# Designing a nanobody against ketohydroxyglutarate aldolase

Our target is ketohydroxyglutarate aldolase from Pseudomonadota: MNRVNVAVAVAEDARDCIYEVAAACRAVGLDHTATLTSVGVLTGSVEFATLAKLWAIPGVLAVEFERGFQS

Our starting nanobody, numbered sequentially along the chain, is: EVQLLESGGGEVQPGGSLRLSCAASGFTDRVVGSHWYRQAPGKQREWVSTILEDGDTLYASSVKGRFTISRDNAKNTLYLQMSSLRAEDTAVYYCAKKTLGPGGTSAATYWGQGTLVTVKP

Folding the sequences together gives this model.
Amino acid sequence: MNRVNVAVAVAEDARDCIYEVAAACRAVGLDHTATLTSVGVLTGSVEFATLAKLWAIPGVLAVEFERGFQS
Amino acid sequence: EVQLLESGGGEVQPGGSLRLSCAASGFTDRVVGSHWYRQAPGKQREWVSTILEDGDTLYASSVKGRFTISRDNAKNTLYLQMSSLRAEDTAVYYCAKKTLGPGGTSAATYWGQGTLVTVKP
Repeated sequence: MNRVNVAVAVAEDARDCIYEVAAACRAVGLDHTATLTSVGVLTGSVEFATLAKLWAIPGVLAVEFERGFQS
Repeated sequence: EVQLLESGGGEVQPGGSLRLSCAASGFTDRVVGSHWYRQAPGKQREWVSTILEDGDTLYASSVKGRFTISRDNAKNTLYLQMSSLRAEDTAVYYCAKKTLGPGGTSAATYWGQGTLVTVKP
């Protein structure tokens, strides 16, 4: 399994609904770790193949990810 | 040369129905999400509904059970079937599509020009 750590940036106009955005992200496979409400970010991990689906969630401005494997 | 063109707006009585269409052309990148948004006068634009690349649908709580998002991939057209319309549904409705380029390096969101829906009292 190729899981990656992600930070999901929530658009300014969706921050009032950040918990609904988080729920939608969890429904598509985000293993949700934290909601950073002051900066509008959701953290967690997903399968690499799920990155495109996270980007498509309404209210998501950007998806940043890190590789979670060793060289 | 990406274009999104909404149509189907108009005036309707409370309780009425309308179907909005959004014809898409010029997309060369993968479309991962297709959306309807709306903006009432003096208010912020709000999300209405989404259909994902795999066909899963999402709805704002204010429209769930009354609106249905769908698409016809052969016609490159996105639809919003609106039923049980209320005065608070009066707004300019926009379609939007999110894309990813090869390798995920060309993420973009495209917007249409909007179509006006007026629910008369």

All the structures and binding outcomes here are computed predictions, with nothing measured at the bench.

## CDR3 and the target's Trp55

We begin with Leu100Lys, in the binder's CDR3, where the leucine rests against the target's Ala52 and Trp55. Placed in the starting nanobody, this edit shifts predicted binding unfavorably. The model can no longer place the binder with confidence, probably because a charged side chain is a poor partner for a methyl group and an indole ring. So the starting nanobody remains our baseline, the best design so far and the one we edit next.

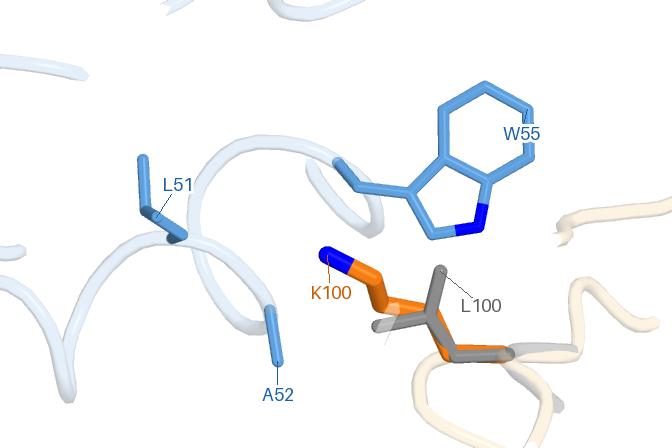
Leu100Lys is laid onto the earlier design's pose, with the old side chain in gray, the new one in orange, and the target's Leu51, Ala52 and Trp55 in blue. Here and below, any dashes link polar atoms that lie close in one sampled model; the discussion ignores those that don't recur across predictions.

The next design pairs Ala108Leu with Thr109Glu, at CDR3 positions that only graze the target's Trp55. A quick look at the prediction: the pair seems to help binding. Yet neither new side chain holds a steady contact with the target, and the binder's Thr50, Leu52 and Lys98 lose some packing around the target's Ala56 and Pro58. The contacts don't explain the gain, and we can't credit either edit alone. Both go into the baseline.

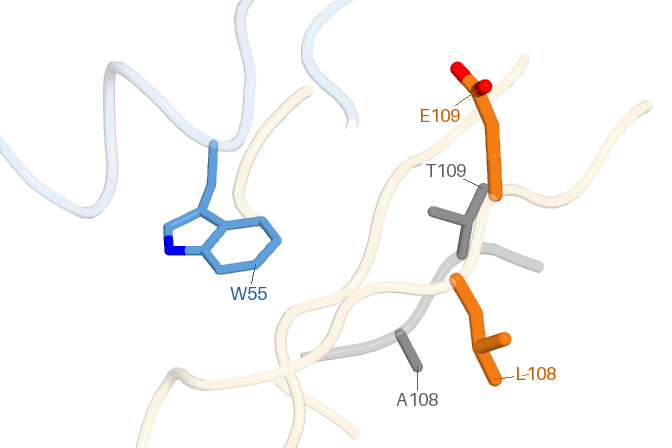
Ala108Leu and Thr109Glu are shown with the target's Trp55.

One position back, we try Ala107Pro, replacing an alanine that lies against the target's Trp55. Our model suggests that this hinders recognition of the target. Proline still meets the tryptophan, and the binder even regains some packing elsewhere. The cost may lie in the way proline restricts the loop's backbone. We keep the alanine.

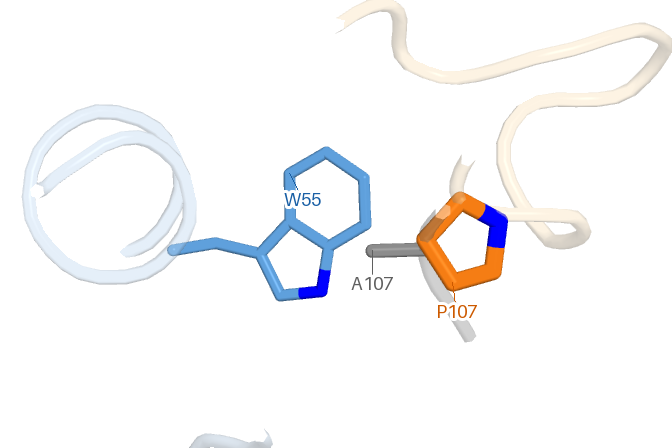
Ala107Pro is shown beside the target's Trp55.

Now take Ser106Ile, where the serine just brushes the target's Trp55. Relative to the baseline, this edit weakens the predicted association. Isoleucine finds the target's Leu61, and the binder's Lys98 and Thr105 gain hydrogen bonds, but Lys98 stops leaning on the target's Trp55. Perhaps the loop rearranges at a price that the new contacts don't repay. Serine stays.

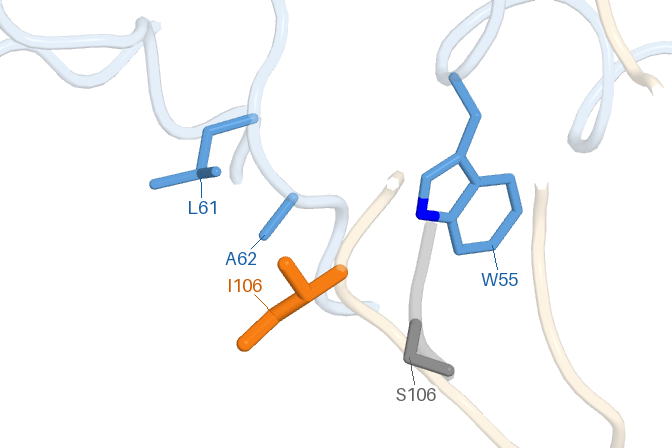
Ser106Ile is shown with the target's Trp55, Leu61 and Ala62.

Let's return to the leucine that spans the target's Ala52 and Trp55. Introduce Leu100Val, and what you get is a decline in predicted binding. Valine keeps the tryptophan contact but loses the alanine, while the binder's Thr105 picks up the target's Phe65. Taken with the lysine result, this suggests that the position needs both a nonpolar side chain and leucine's reach, so we leave it alone.

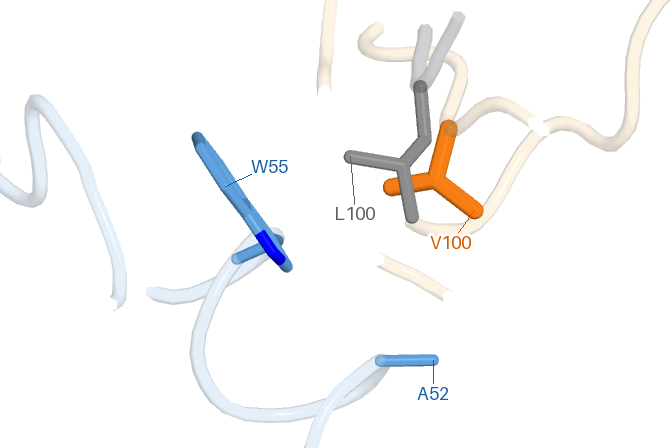
Leu100Val is shown with the target's Ala52 and Trp55.

## Around the target's Trp55 and Ala56

Over in CDR1, Gly33Gln adds a side chain where glycine makes only glancing contact with Ala56, a helical residue of the target. Placed in the baseline, it shifts predicted binding sharply for the worse. No reliable binding pose emerges, so we have no new contacts to read. A reasonable guess is that there is little room for a side chain here. We keep glycine.

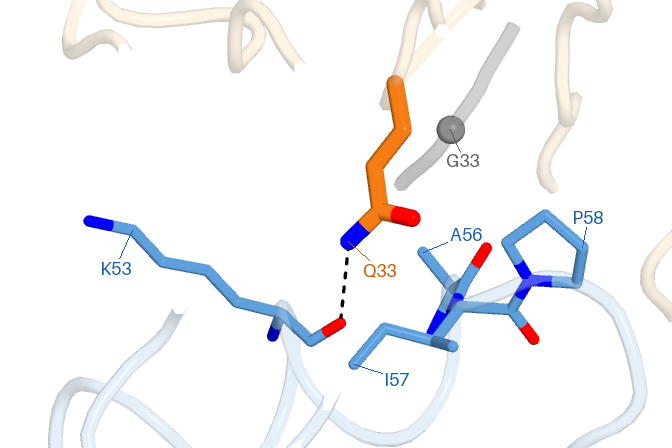
Gly33Gln is shown with the target's Lys53, Ala56, Ile57 and Pro58.

Back in CDR3, we combine Gly103Gln with Ala107Tyr. The glycine has no lasting contact with the target, while the alanine sits against its Trp55. The quick reading of this prediction is that the pair seems to hurt binding. The binder's Gln103 finds no steady partner, and Tyr107 meets the same tryptophan. As with proline, some contacts return elsewhere without a net benefit. Position 107 may prefer plain alanine, but losing a flexible glycine could matter just as much. Neither edit is kept.

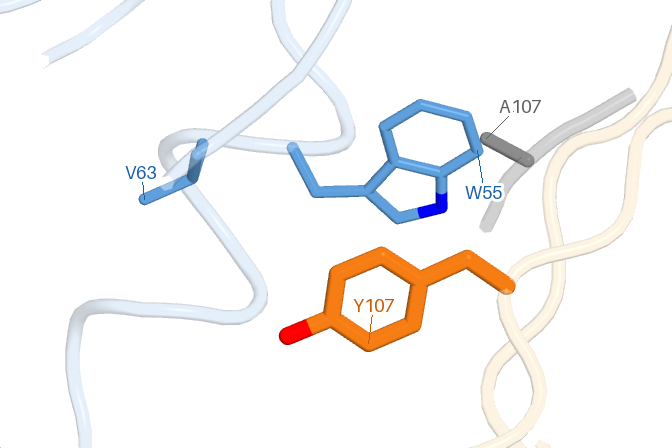
Ala107Tyr is shown with the target's Trp55 and Val63.

Here is another pair, His35Ile in CDR1 and Leu52Gln in CDR2. In the baseline, the histidine lightly touches the target's Ala56, and the leucine skims its Val28, Lys53 and Ala56. Our model suggests that the pair severely hinders recognition, and it cannot settle on a convincing complex. Glutamine may be too polar for this patch, or isoleucine may fit badly in histidine's place. We can't separate the two, and we drop both.

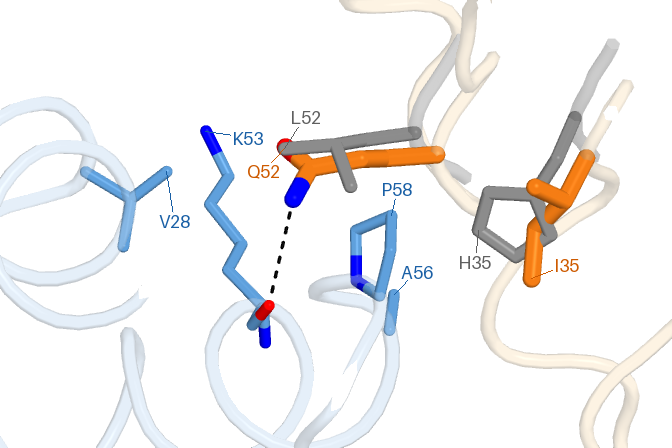
Leu52Gln and His35Ile are shown with the target's Val28, Lys53, Ala56 and Pro58.

With Gly33His, we revisit the glycine at the edge of the target's Ala56. Compared with the baseline, the computed association is much weaker, and again the binder's placement is uncertain. A flexible amide and a flat ring have now fared alike, which points to bulk as the likely problem. Glycine stays.

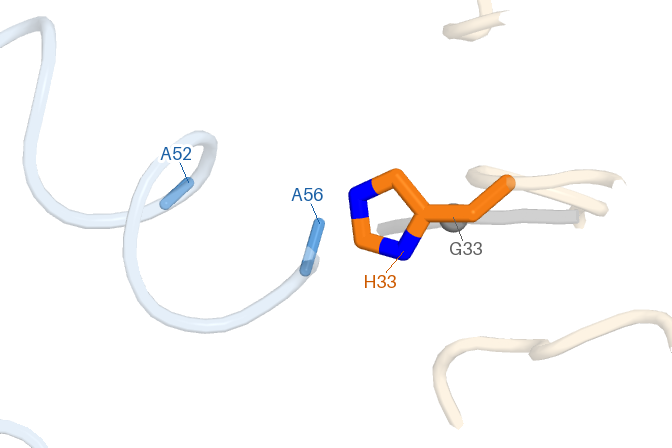
Gly33His is shown with the target's Ala52 and Ala56.

## The middle of CDR3

Next comes Thr105Arg, at a threonine that hardly reaches the target's Trp55. Make this edit, and you get an improvement in predicted binding. The arginine lies against Phe65, on a strand of the target, and hydrogen-bonds to that residue's backbone. The binder's Leu52 also settles back onto the target's Ala56. Arginine's length probably lets it work a surface that threonine wasn't using, apparently enough to offset the like charge of the target's nearby Arg67. This design becomes the baseline.

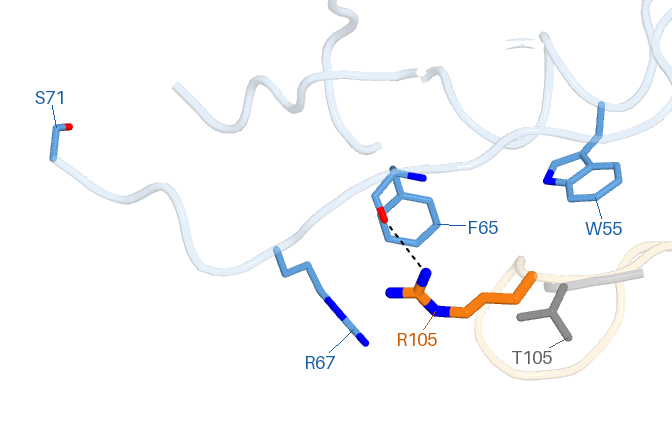
Thr105Arg is shown with the target's Trp55, Phe65, Arg67 and Ser71.

## CDR2 and the target's helices

Now consider Leu52Phe, where the binder's leucine currently rests on the target's Ala56. Placed in the baseline, this edit shifts predicted binding favorably. Phenylalanine keeps that contact and adds the target's Val28, Lys53 and Ile57, while the binder's Asp56 now packs against the same lysine. The broad ring plausibly covers a nonpolar patch, including the lysine's hydrocarbon stem, that leucine only partly fills. We carry it forward.

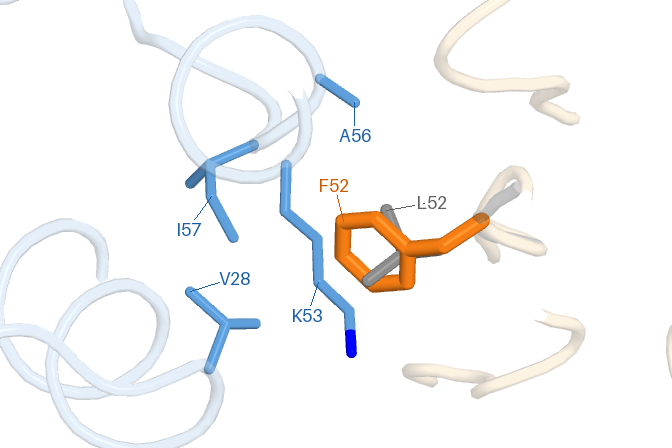
Leu52Phe is shown with the target's Val28, Lys53, Ala56 and Ile57.

Phe52Val then swaps that ring, with its contacts to the target's Val28, Lys53, Ala56 and Ile57, for a short branched side chain. At a glance, the edit seems to hurt predicted binding. Valine reaches only the target's Lys53 and Ala56, and the binder's Asp56 loses its new packing. Being nonpolar is apparently not enough without the size to span the patch. Phenylalanine stays.

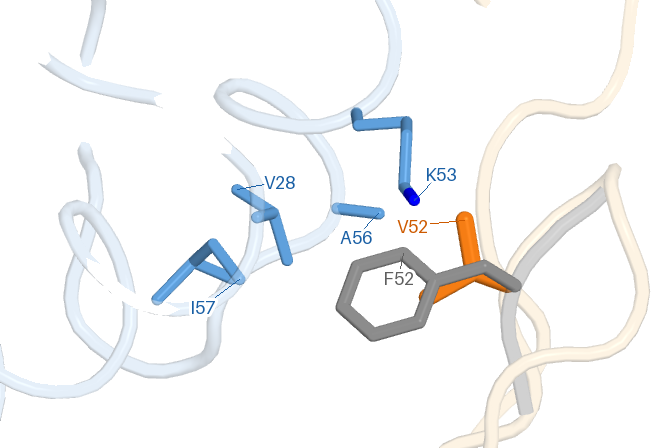
Phe52Val is shown with the target's Val28, Lys53, Ala56 and Ile57.

What about Phe52Arg, which replaces the same ring on the same patch with something long and charged? Our model suggests that it greatly hinders recognition. Arginine holds on to the target's Ala56 alone, and the binder's Asp56 loses both its packing and its salt bridge with the target's Lys53. We probably pay twice, by uncovering nonpolar surface and by bringing a positive charge near that lysine. The baseline is unchanged.

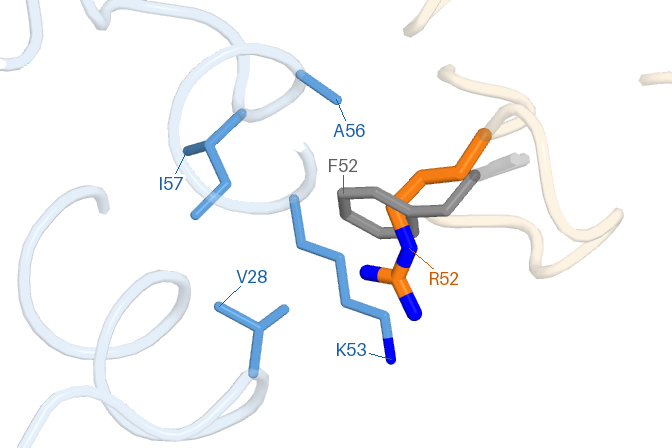
Phe52Arg is shown with the target's Val28, Lys53, Ala56 and Ile57.

Nearby, Thr50Glu replaces a threonine in faint contact with the target's Ala56 and Pro58. Relative to the baseline, it weakens the modelled association. The glutamate presses on that alanine, and the binder's His35 gains a hydrogen bond to the alanine's backbone and packing against the proline. But the binder's Val32, Asp56 and Lys98 lose packing with the target's Ala52, Lys53 and Trp55, respectively. Fitting in a longer, charged side chain may displace its neighbors, and we keep threonine.

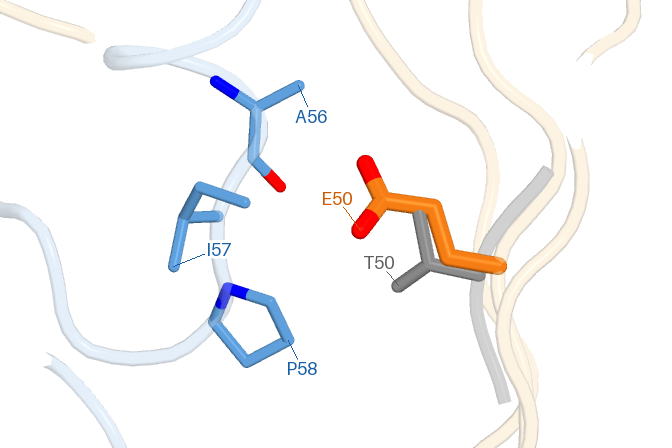
Thr50Glu is shown with the target's Ala56, Ile57 and Pro58.

## CDR1 and the target's Ala52

Val32Leu lengthens a CDR1 side chain that nestles against the target's Ala52 and Ala56. Introduce it, and what you get is a steep decline in predicted binding. Leucine leaves both alanines for the target's Trp55. Although some contacts form elsewhere, the binder's Lys98 loses its packing on that tryptophan, Gly104 loses its backbone hydrogen bond to it, and Leu100 comes off the target's Ala52. A single extra carbon seems enough to disturb how CDR3 sits. Valine stays.

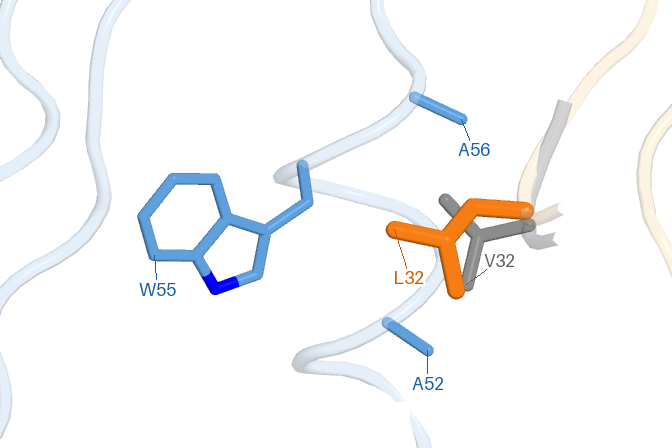
Val32Leu is shown with the target's Ala52, Trp55 and Ala56.

In the same loop, Arg30Tyr changes an arginine that only skirts the target's Ala52. Put into the baseline, it shifts predicted binding strongly in the unfavorable direction. Tyrosine's own contact is just as faint, so it doesn't explain the drop. But the binder's Lys98, Leu100 and Gly104 lose the same contacts as with Val32Leu, which suggests an indirect effect on CDR3. We keep arginine.

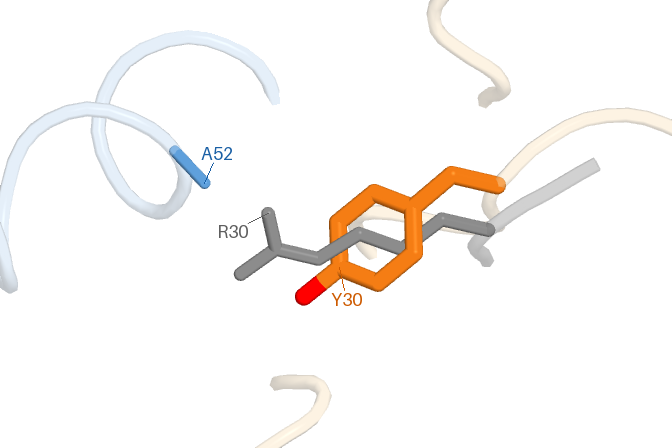
Arg30Tyr is shown with the target's Ala52.

## The whole interface

Our best design, then, carries Leu52Phe, Thr105Arg, Ala108Leu and Thr109Glu. It is predicted to bind far better than the starting nanobody, though the modelled interface is only moderately confident.

Here is its sequence: EVQLLESGGGEVQPGGSLRLSCAASGFTDRVVGSHWYRQAPGKQREWVSTIFEDGDTLYASSVKGRFTISRDNAKNTLYLQMSSLRAEDTAVYYCAKKTLGPGGRSALEYWGQGTLVTVKP

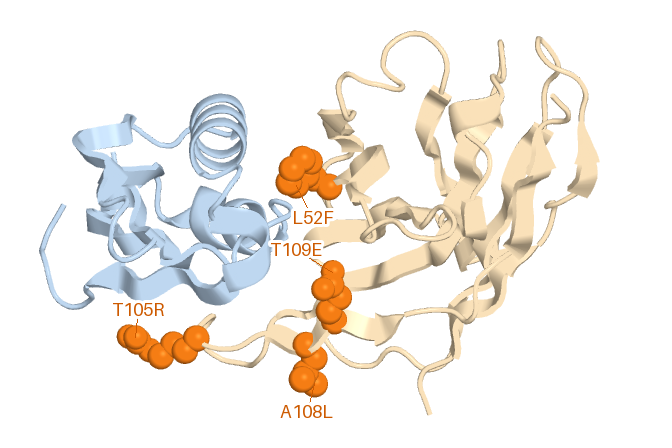
The whole final complex is shown with the target in pale blue, the binder in pale orange, and the side chains that differ from the start as orange spheres.

So what does this target want? The predictions favor a binder that surrounds the target's Trp55, using the nonpolar reach of Leu100, a small Ala107, the backbone of Gly104 and the stem of Lys98. That lysine also hydrogen-bonds to the target's backbone at Trp55 and Val60. A long arginine at binder position 105 extends the interface to the target's Phe65. The binder's Leu108 and Glu109 are favored as a pair, for reasons the contacts don't reveal.

In CDR2, the predictions favor a broad aromatic side chain at position 52, covering the target's Val28, Lys53, Ala56 and Ile57. Beside it, the binder's Asp54 and Asp56 form salt bridges with the target's Lys53, and the framework's Trp47 rests on the target's Pro58, though no edit tests those binder residues.

What the predictions discourage is shrinking or charging the binder's side chains at 52 and 100, or placing glutamate at 50, isoleucine at 106 or proline at 107. And they strongly favor leaving CDR1 as it is, with arginine at 30, a compact valine at 32 and no side chain at 33.